# A minibinder against a tryptophan-bearing helical site

A lone tryptophan, near the end of a helix and flanked by a phenylalanine and a run of glutamates, marks the site examined here. It belongs to a mannitol dehydrogenase C-terminal domain-containing protein from Spirosoma, of which the sequence below may be a single domain. Every structure and binding outcome described is a computed prediction rather than a measurement.

Target: MFTTIQEVSTEPTKLRILNTANSLLAYPALLAGYRSVQEAIANDCLNAYLHTSLVIADKSLGDLSADNDLDESIGLAVNHLLSLEVSHPLSVLSRDGASKLPAFVLPVLLDRLEQGKEVSSFAFLLAAYGHYLQAGVDDKGEEYTVDEPALTNHDWAILANGDVVSLLDISAFASAGLRSFPQFVSQYKSYRNQIACYGLTFSLKQTLCAFWEEEPEAHR

Starting design: QDEDRREVLEELAAILIRAFAALFGLDEDDAERIYRRLEDRGYGSMTARELFREIRRLFREEADR

The binder is a 65-residue helical miniprotein. Each round makes one or more substitutions in the template, meaning the best design so far, and is compared with it.

## 1. R56A

R56 lies in the binder's third helix. Its partners are unknown, because the starting design has no reliable placement on the target. When R56A is modeled, it appears to impair binding.

The variant cannot be placed with confidence either, so no contact explains the decline. The template keeps its arginine.

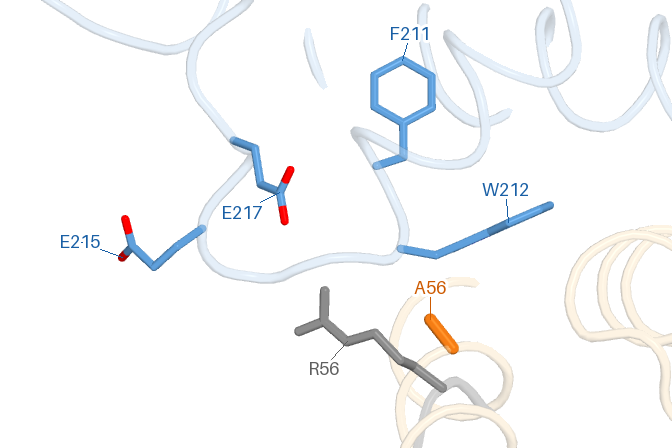
R56A near target F211, W212, E215 and E217, with the old side chain in gray, the new one in orange and target residues in blue. These views use one predicted model apiece and draw its polar contacts as dashes; only those that persist from model to model count as bonds in the text.

## 2. A22E and R57K

A22, in the first helix, and R57, in the third, likewise have no dependable contacts. Grafting A22E and R57K onto the template improves its predicted grip.

The binder now settles into a defined position, with E22 forming a salt bridge to target K205 and K57 making no lasting contact. The charge pair is a plausible anchor, though the substitutions are not tested separately. Both are carried forward.

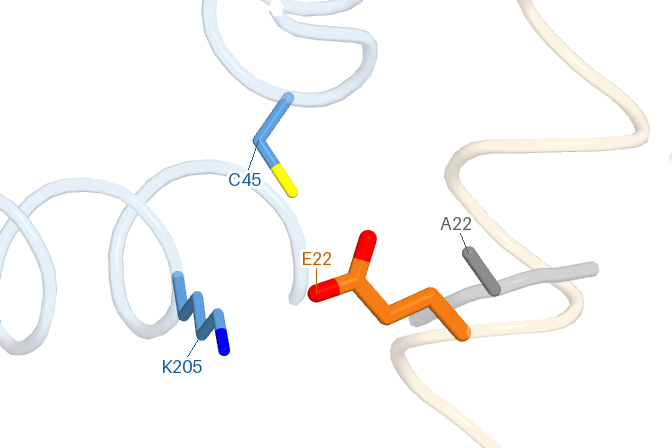
A22E with target C45 and K205.

## 3. F20T

F20, in the first helix, rests against target W212. Exchanging it for threonine leaves predicted affinity about as it is.

T20 only grazes the tryptophan. Binder F52 comes into contact with W212 while binder F59 loses it, so neighboring rings may share the job of covering the indole. The template retains F20.

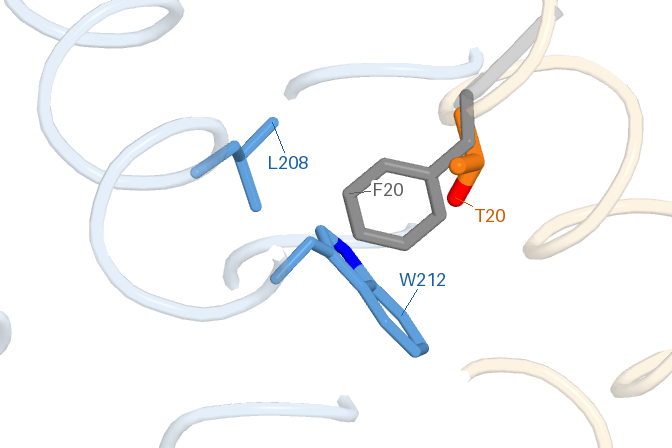
F20T with target L208 and W212.

## 4. R53Y

R53, in the third helix, has no consistent partner on the target. For R53Y, computed binding is stronger.

Y53 lies against P216 in a target loop. Binder L23 also reaches target C209, and binder R56 forms hydrogen bonds to the backbone of target W212 and E214. Aromatic rings pair well with proline, but the gain may instead come from removing the arginine and letting its neighbors settle. Y53 joins the template.

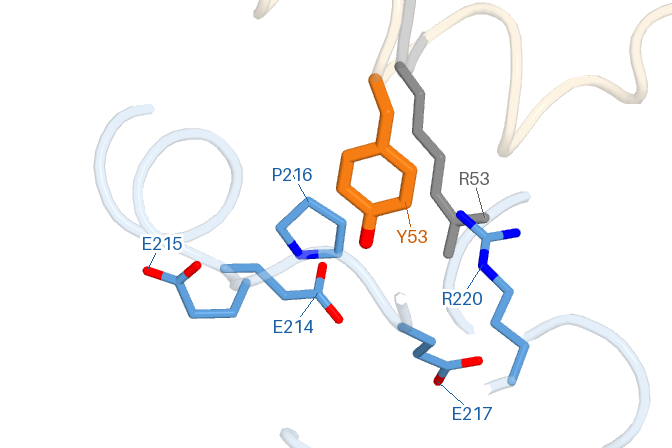
R53Y beside the target loop, including E215, P216 and E217.

## 5. L23V and R56K

L23, in the first helix, touches target K205 and C209. R56 lies on target W212 and hydrogen-bonds to the backbone there and at E214. Together, L23V and R56K are predicted to favor complex formation.

V23 keeps K205 and trades C209 for L208, while K56 preserves the arginine's contacts. Binder E22 now packs against K205 and binder Y53 against target H219, although binder R49 loses its hydrogen bond to the backbone of target I56. The smaller side chains may seat the helices more snugly, but the credit cannot be divided. Both stay.

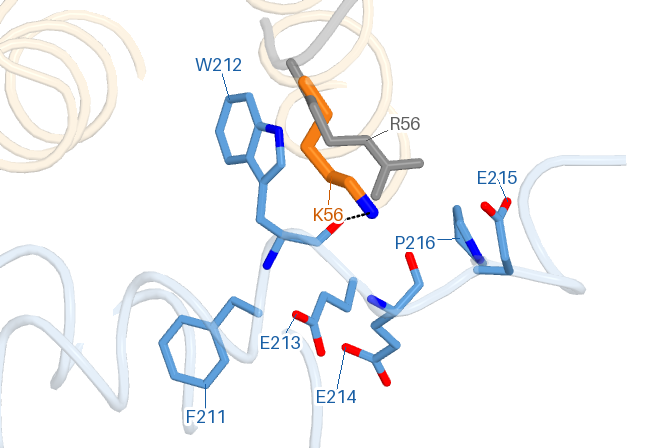
R56K beside target residues F211 through P216.

## 6. K56M

K56 lays its chain along target W212 and hydrogen-bonds to the backbone of W212 and E214. With K56M, the modeled complex holds about as well as before.

Methionine keeps the packing and gives up the hydrogen bonds. Since alanine fared worse than arginine in round 1, a long, flexible chain against the indole probably matters more than a charged tip. K56 remains.

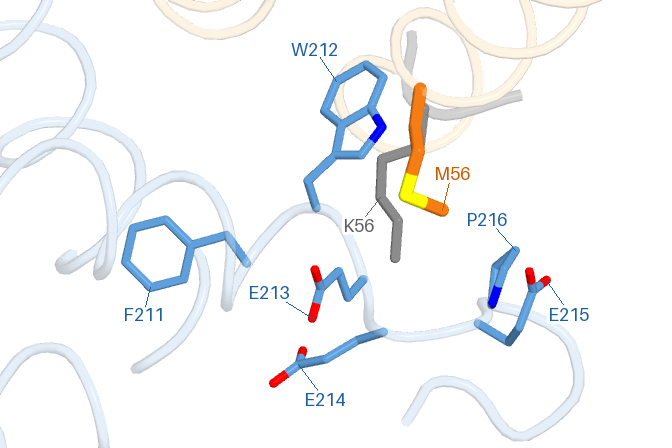
K56M with target W212, E214 and their neighbors.

## 7. R18L and F59V

R18, in the first helix, packs against target D44 and forms a salt bridge with it. F59, in the third, touches target W212. Modeling R18L with F59V suggests severely impaired binding.

The binder no longer has a reliable position. Leucine cannot pair with a carboxylate, and valine offers the tryptophan less surface, so either loss could be responsible. Neither substitution is kept.

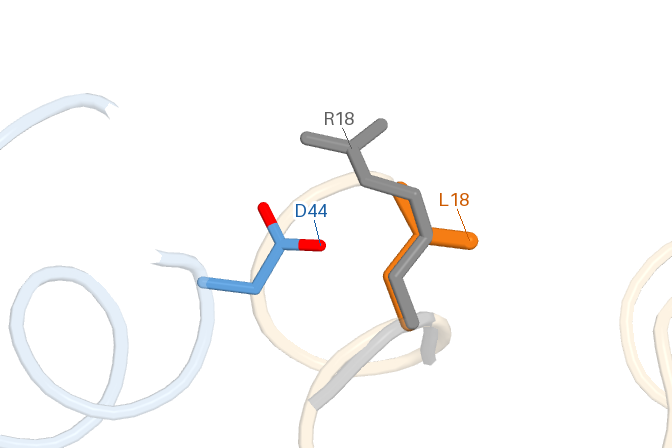
R18L with target D44.

## 8. K56Y and R60H

K56 holds target W212 and the backbone of E214, while R60, a turn further along, only brushes target W212 and E215. Introducing K56Y and R60H greatly loosens the template's predicted grip.

Y56 still packs and hydrogen-bonds at W212 but loses E214, H60 makes no steady contact, and binder Y53 picks up target A218. These shifts hardly explain so large a fall, since methionine also lost E214. A rigid ring may fit poorly, or the acidic loop may favor the positive charges removed. The pair is discarded.

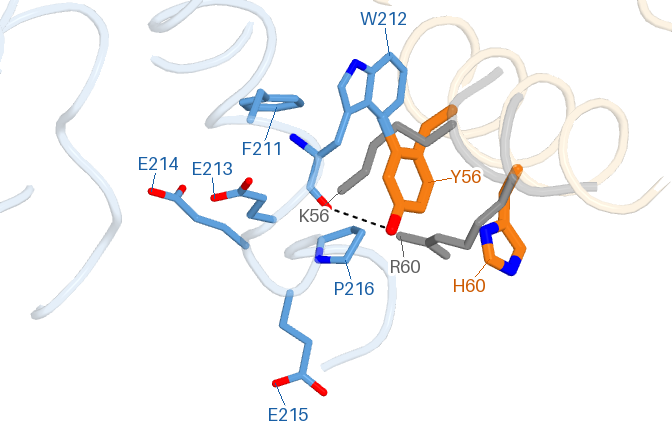
K56Y and R60H beside target residues F211 through P216.

## 9. L16Q

L16, in the first helix, sits against target A48. Replacing it with glutamine weakens predicted affinity.

Q16 hydrogen-bonds to target T52 instead. Binder I15 shifts from target A48 to D44, and binder Y53 leaves target H219. An amide is costly to strip of water, and the new bond apparently does not repay the lost nonpolar contact. L16 stays.

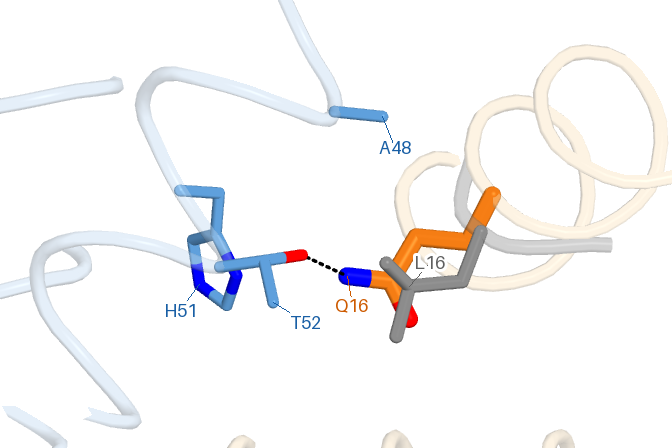
L16Q with target A48, H51 and T52.

## 10. A48M

The binder's own A48, in the third helix, touches target D71 and hydrogen-bonds to it through its backbone. For A48M, predicted binding is much stronger.

M48 keeps these contacts and extends to target H51 and I74, while binder I15 moves from target A48 to D44. The flexible, nonpolar side chain probably fills space that alanine left empty, without disturbing the backbone bond. M48 enters the template.

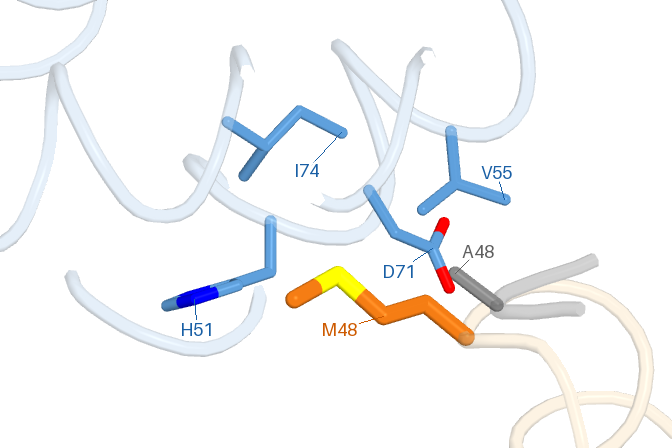
A48M among target H51, V55, D71 and I74.

## 11. A19G and Y53Q

A19, in the first helix, nestles against target D44 and C45, and Y53 rests on target P216. In combination, A19G and Y53Q are expected to strongly disfavor complex formation.

Both new residues make only glancing contact. Binder R5 gains a salt bridge to target D71, but binder I15 leaves target D44, and binder E22 moves against C45 and close to the like charge of D44. Glycine may both loosen the helix and remove a small spacer, though this round alone cannot assign blame. The template is unchanged.

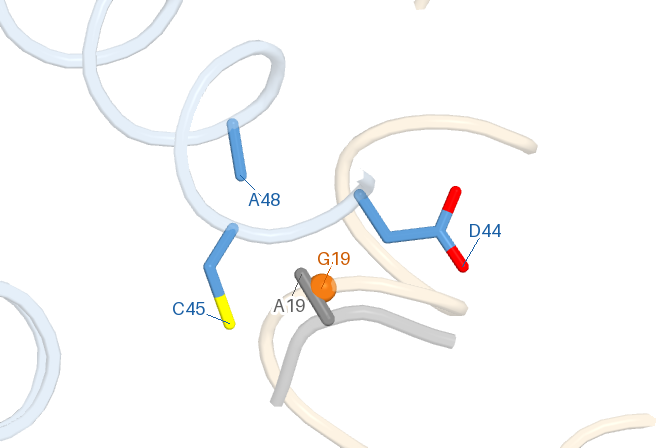
A19G with target D44, C45 and A48.

## 12. I15V

I15, in the first helix, contacts target D44 and N47. With I15V, the complex is predicted to stay much as it was.

V15 touches target N47 and A48, and binder M48 adds target V55. The position seems to accept either branched side chain with a small adjustment. I15 is retained.

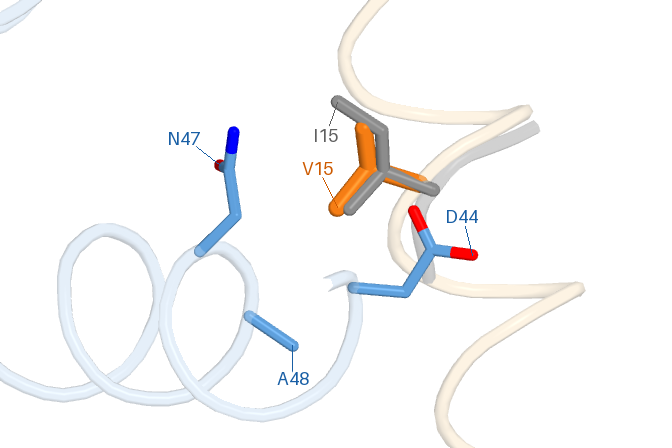
I15V with target D44, N47 and A48.

## 13. L12D and F24H

In the first helix, L12 lies against target H51 and F24 against target W212. When L12D and F24H are modeled together, binding appears drastically impaired.

No dependable placement survives. Both substitutions put polar groups where nonpolar ones met a target ring, and burying an aspartate is especially costly, but their effects cannot be separated. Both are dropped.

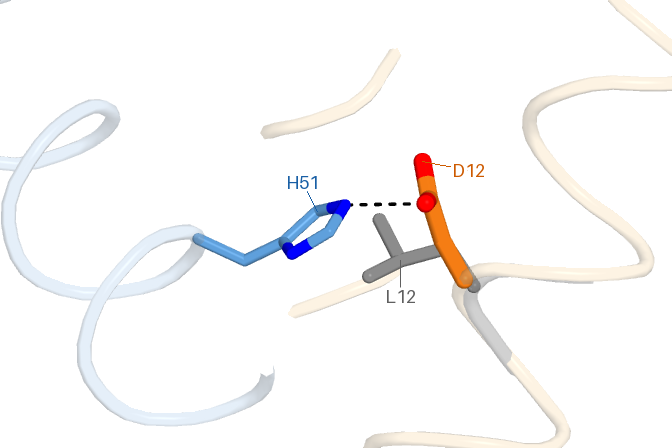
L12D with target H51.

## 14. Y35F

Y35, in the second helix, has no regular contact with the target. Placing Y35F on the template leaves its computed grip essentially unchanged.

F35 is equally uninvolved, so the hydroxyl seems to matter little. The tyrosine stays.

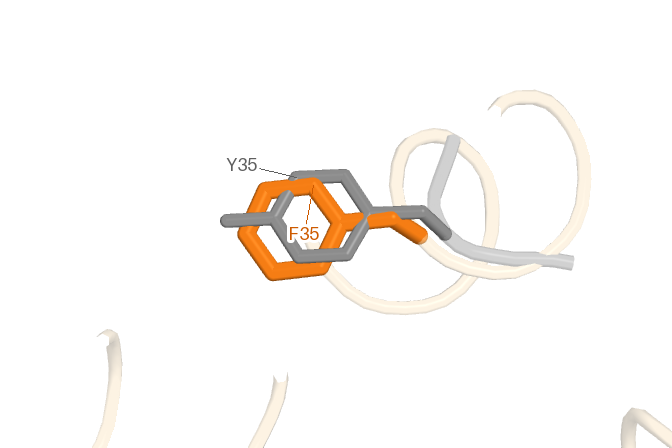
Y35F, with no target residue close enough to be drawn.

## 15. Y53Q

Y53, which rests on target P216, now becomes glutamine with no accompanying change. The substitution leaves predicted affinity roughly where it is.

Q53 scarcely meets the proline, binder K56 loses its hydrogen bond to target E214, and binder M48 gains target V55. The ring thus appears dispensable, which points to A19G, alone or in combination, as the cause of the fall in round 11. The template keeps Y53.

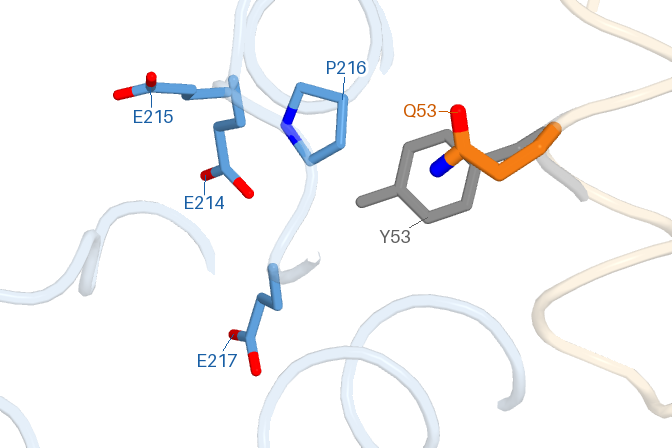
Y53Q beside target E214, E215, P216 and E217.

## 16. E10R

E10, in the first helix, has no settled target partner. For E10R, predicted binding is steady.

R10 finds no partner either, and binder I15 merely shifts from target D44 to A48. The charge reversal is probably too far from the interface to count. E10 remains.

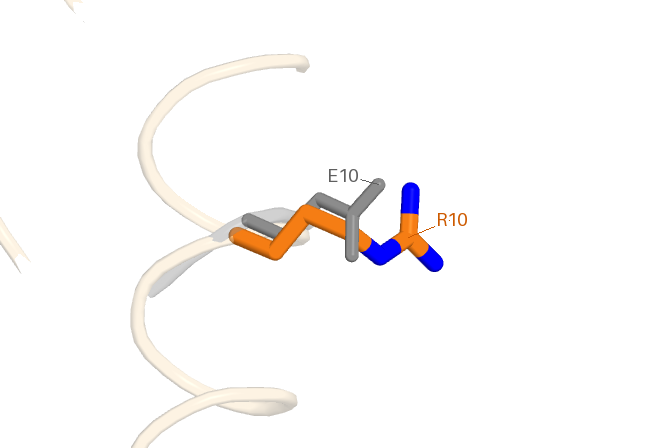
E10R, with no target residue near enough to be shown.

## What the predictions favor

The best design is the template established in round 10, carrying A22E, L23V, A48M, R53Y, R56K and R57K. Its interface is modeled with confidence, and it is predicted to bind far better than the start.

Final design: QDEDRREVLEELAAILIRAFAEVFGLDEDDAERIYRRLEDRGYGSMTMRELFYEIKKLFREEADR

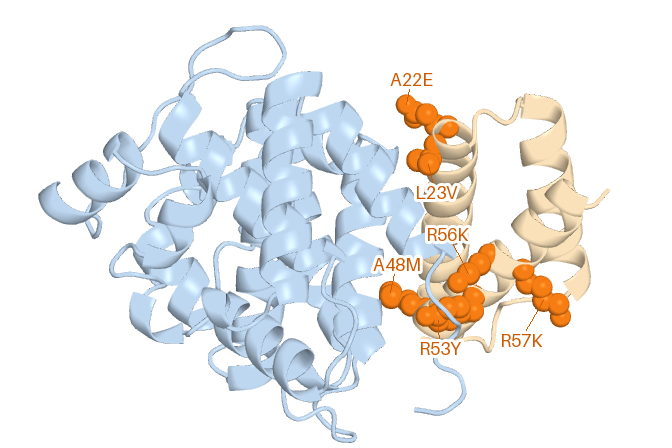
The final complex, with the target in pale blue, the binder in pale orange and the side chains that differ from the start as orange spheres.

The predictions favor a largely nonpolar face built from the binder's first and third helices. Binder F20, F24, F52 and F59 surround target W212, joined by a long, flexible residue at 56, either lysine or methionine. Binder M48, the clearest single gain, reaches target H51 and I74. Binder L16 suits target A48, while L12 covers target H51, A19 fits against D44 and C45, and V23 meets K205 and L208. Complementary charges border this face, with binder E22 at target K205 and binder R18 at target D44.

Binder positions 10, 15, 20, 35 and 53 tolerate the single changes tried. Alanine at 56 and glutamine at 16 are disfavored, and glycine at 19 probably is too. Also best avoided, though tested only as pairs, are polar residues at 12 and 24, loss of R18 with F59, and tyrosine at 56 with histidine at 60.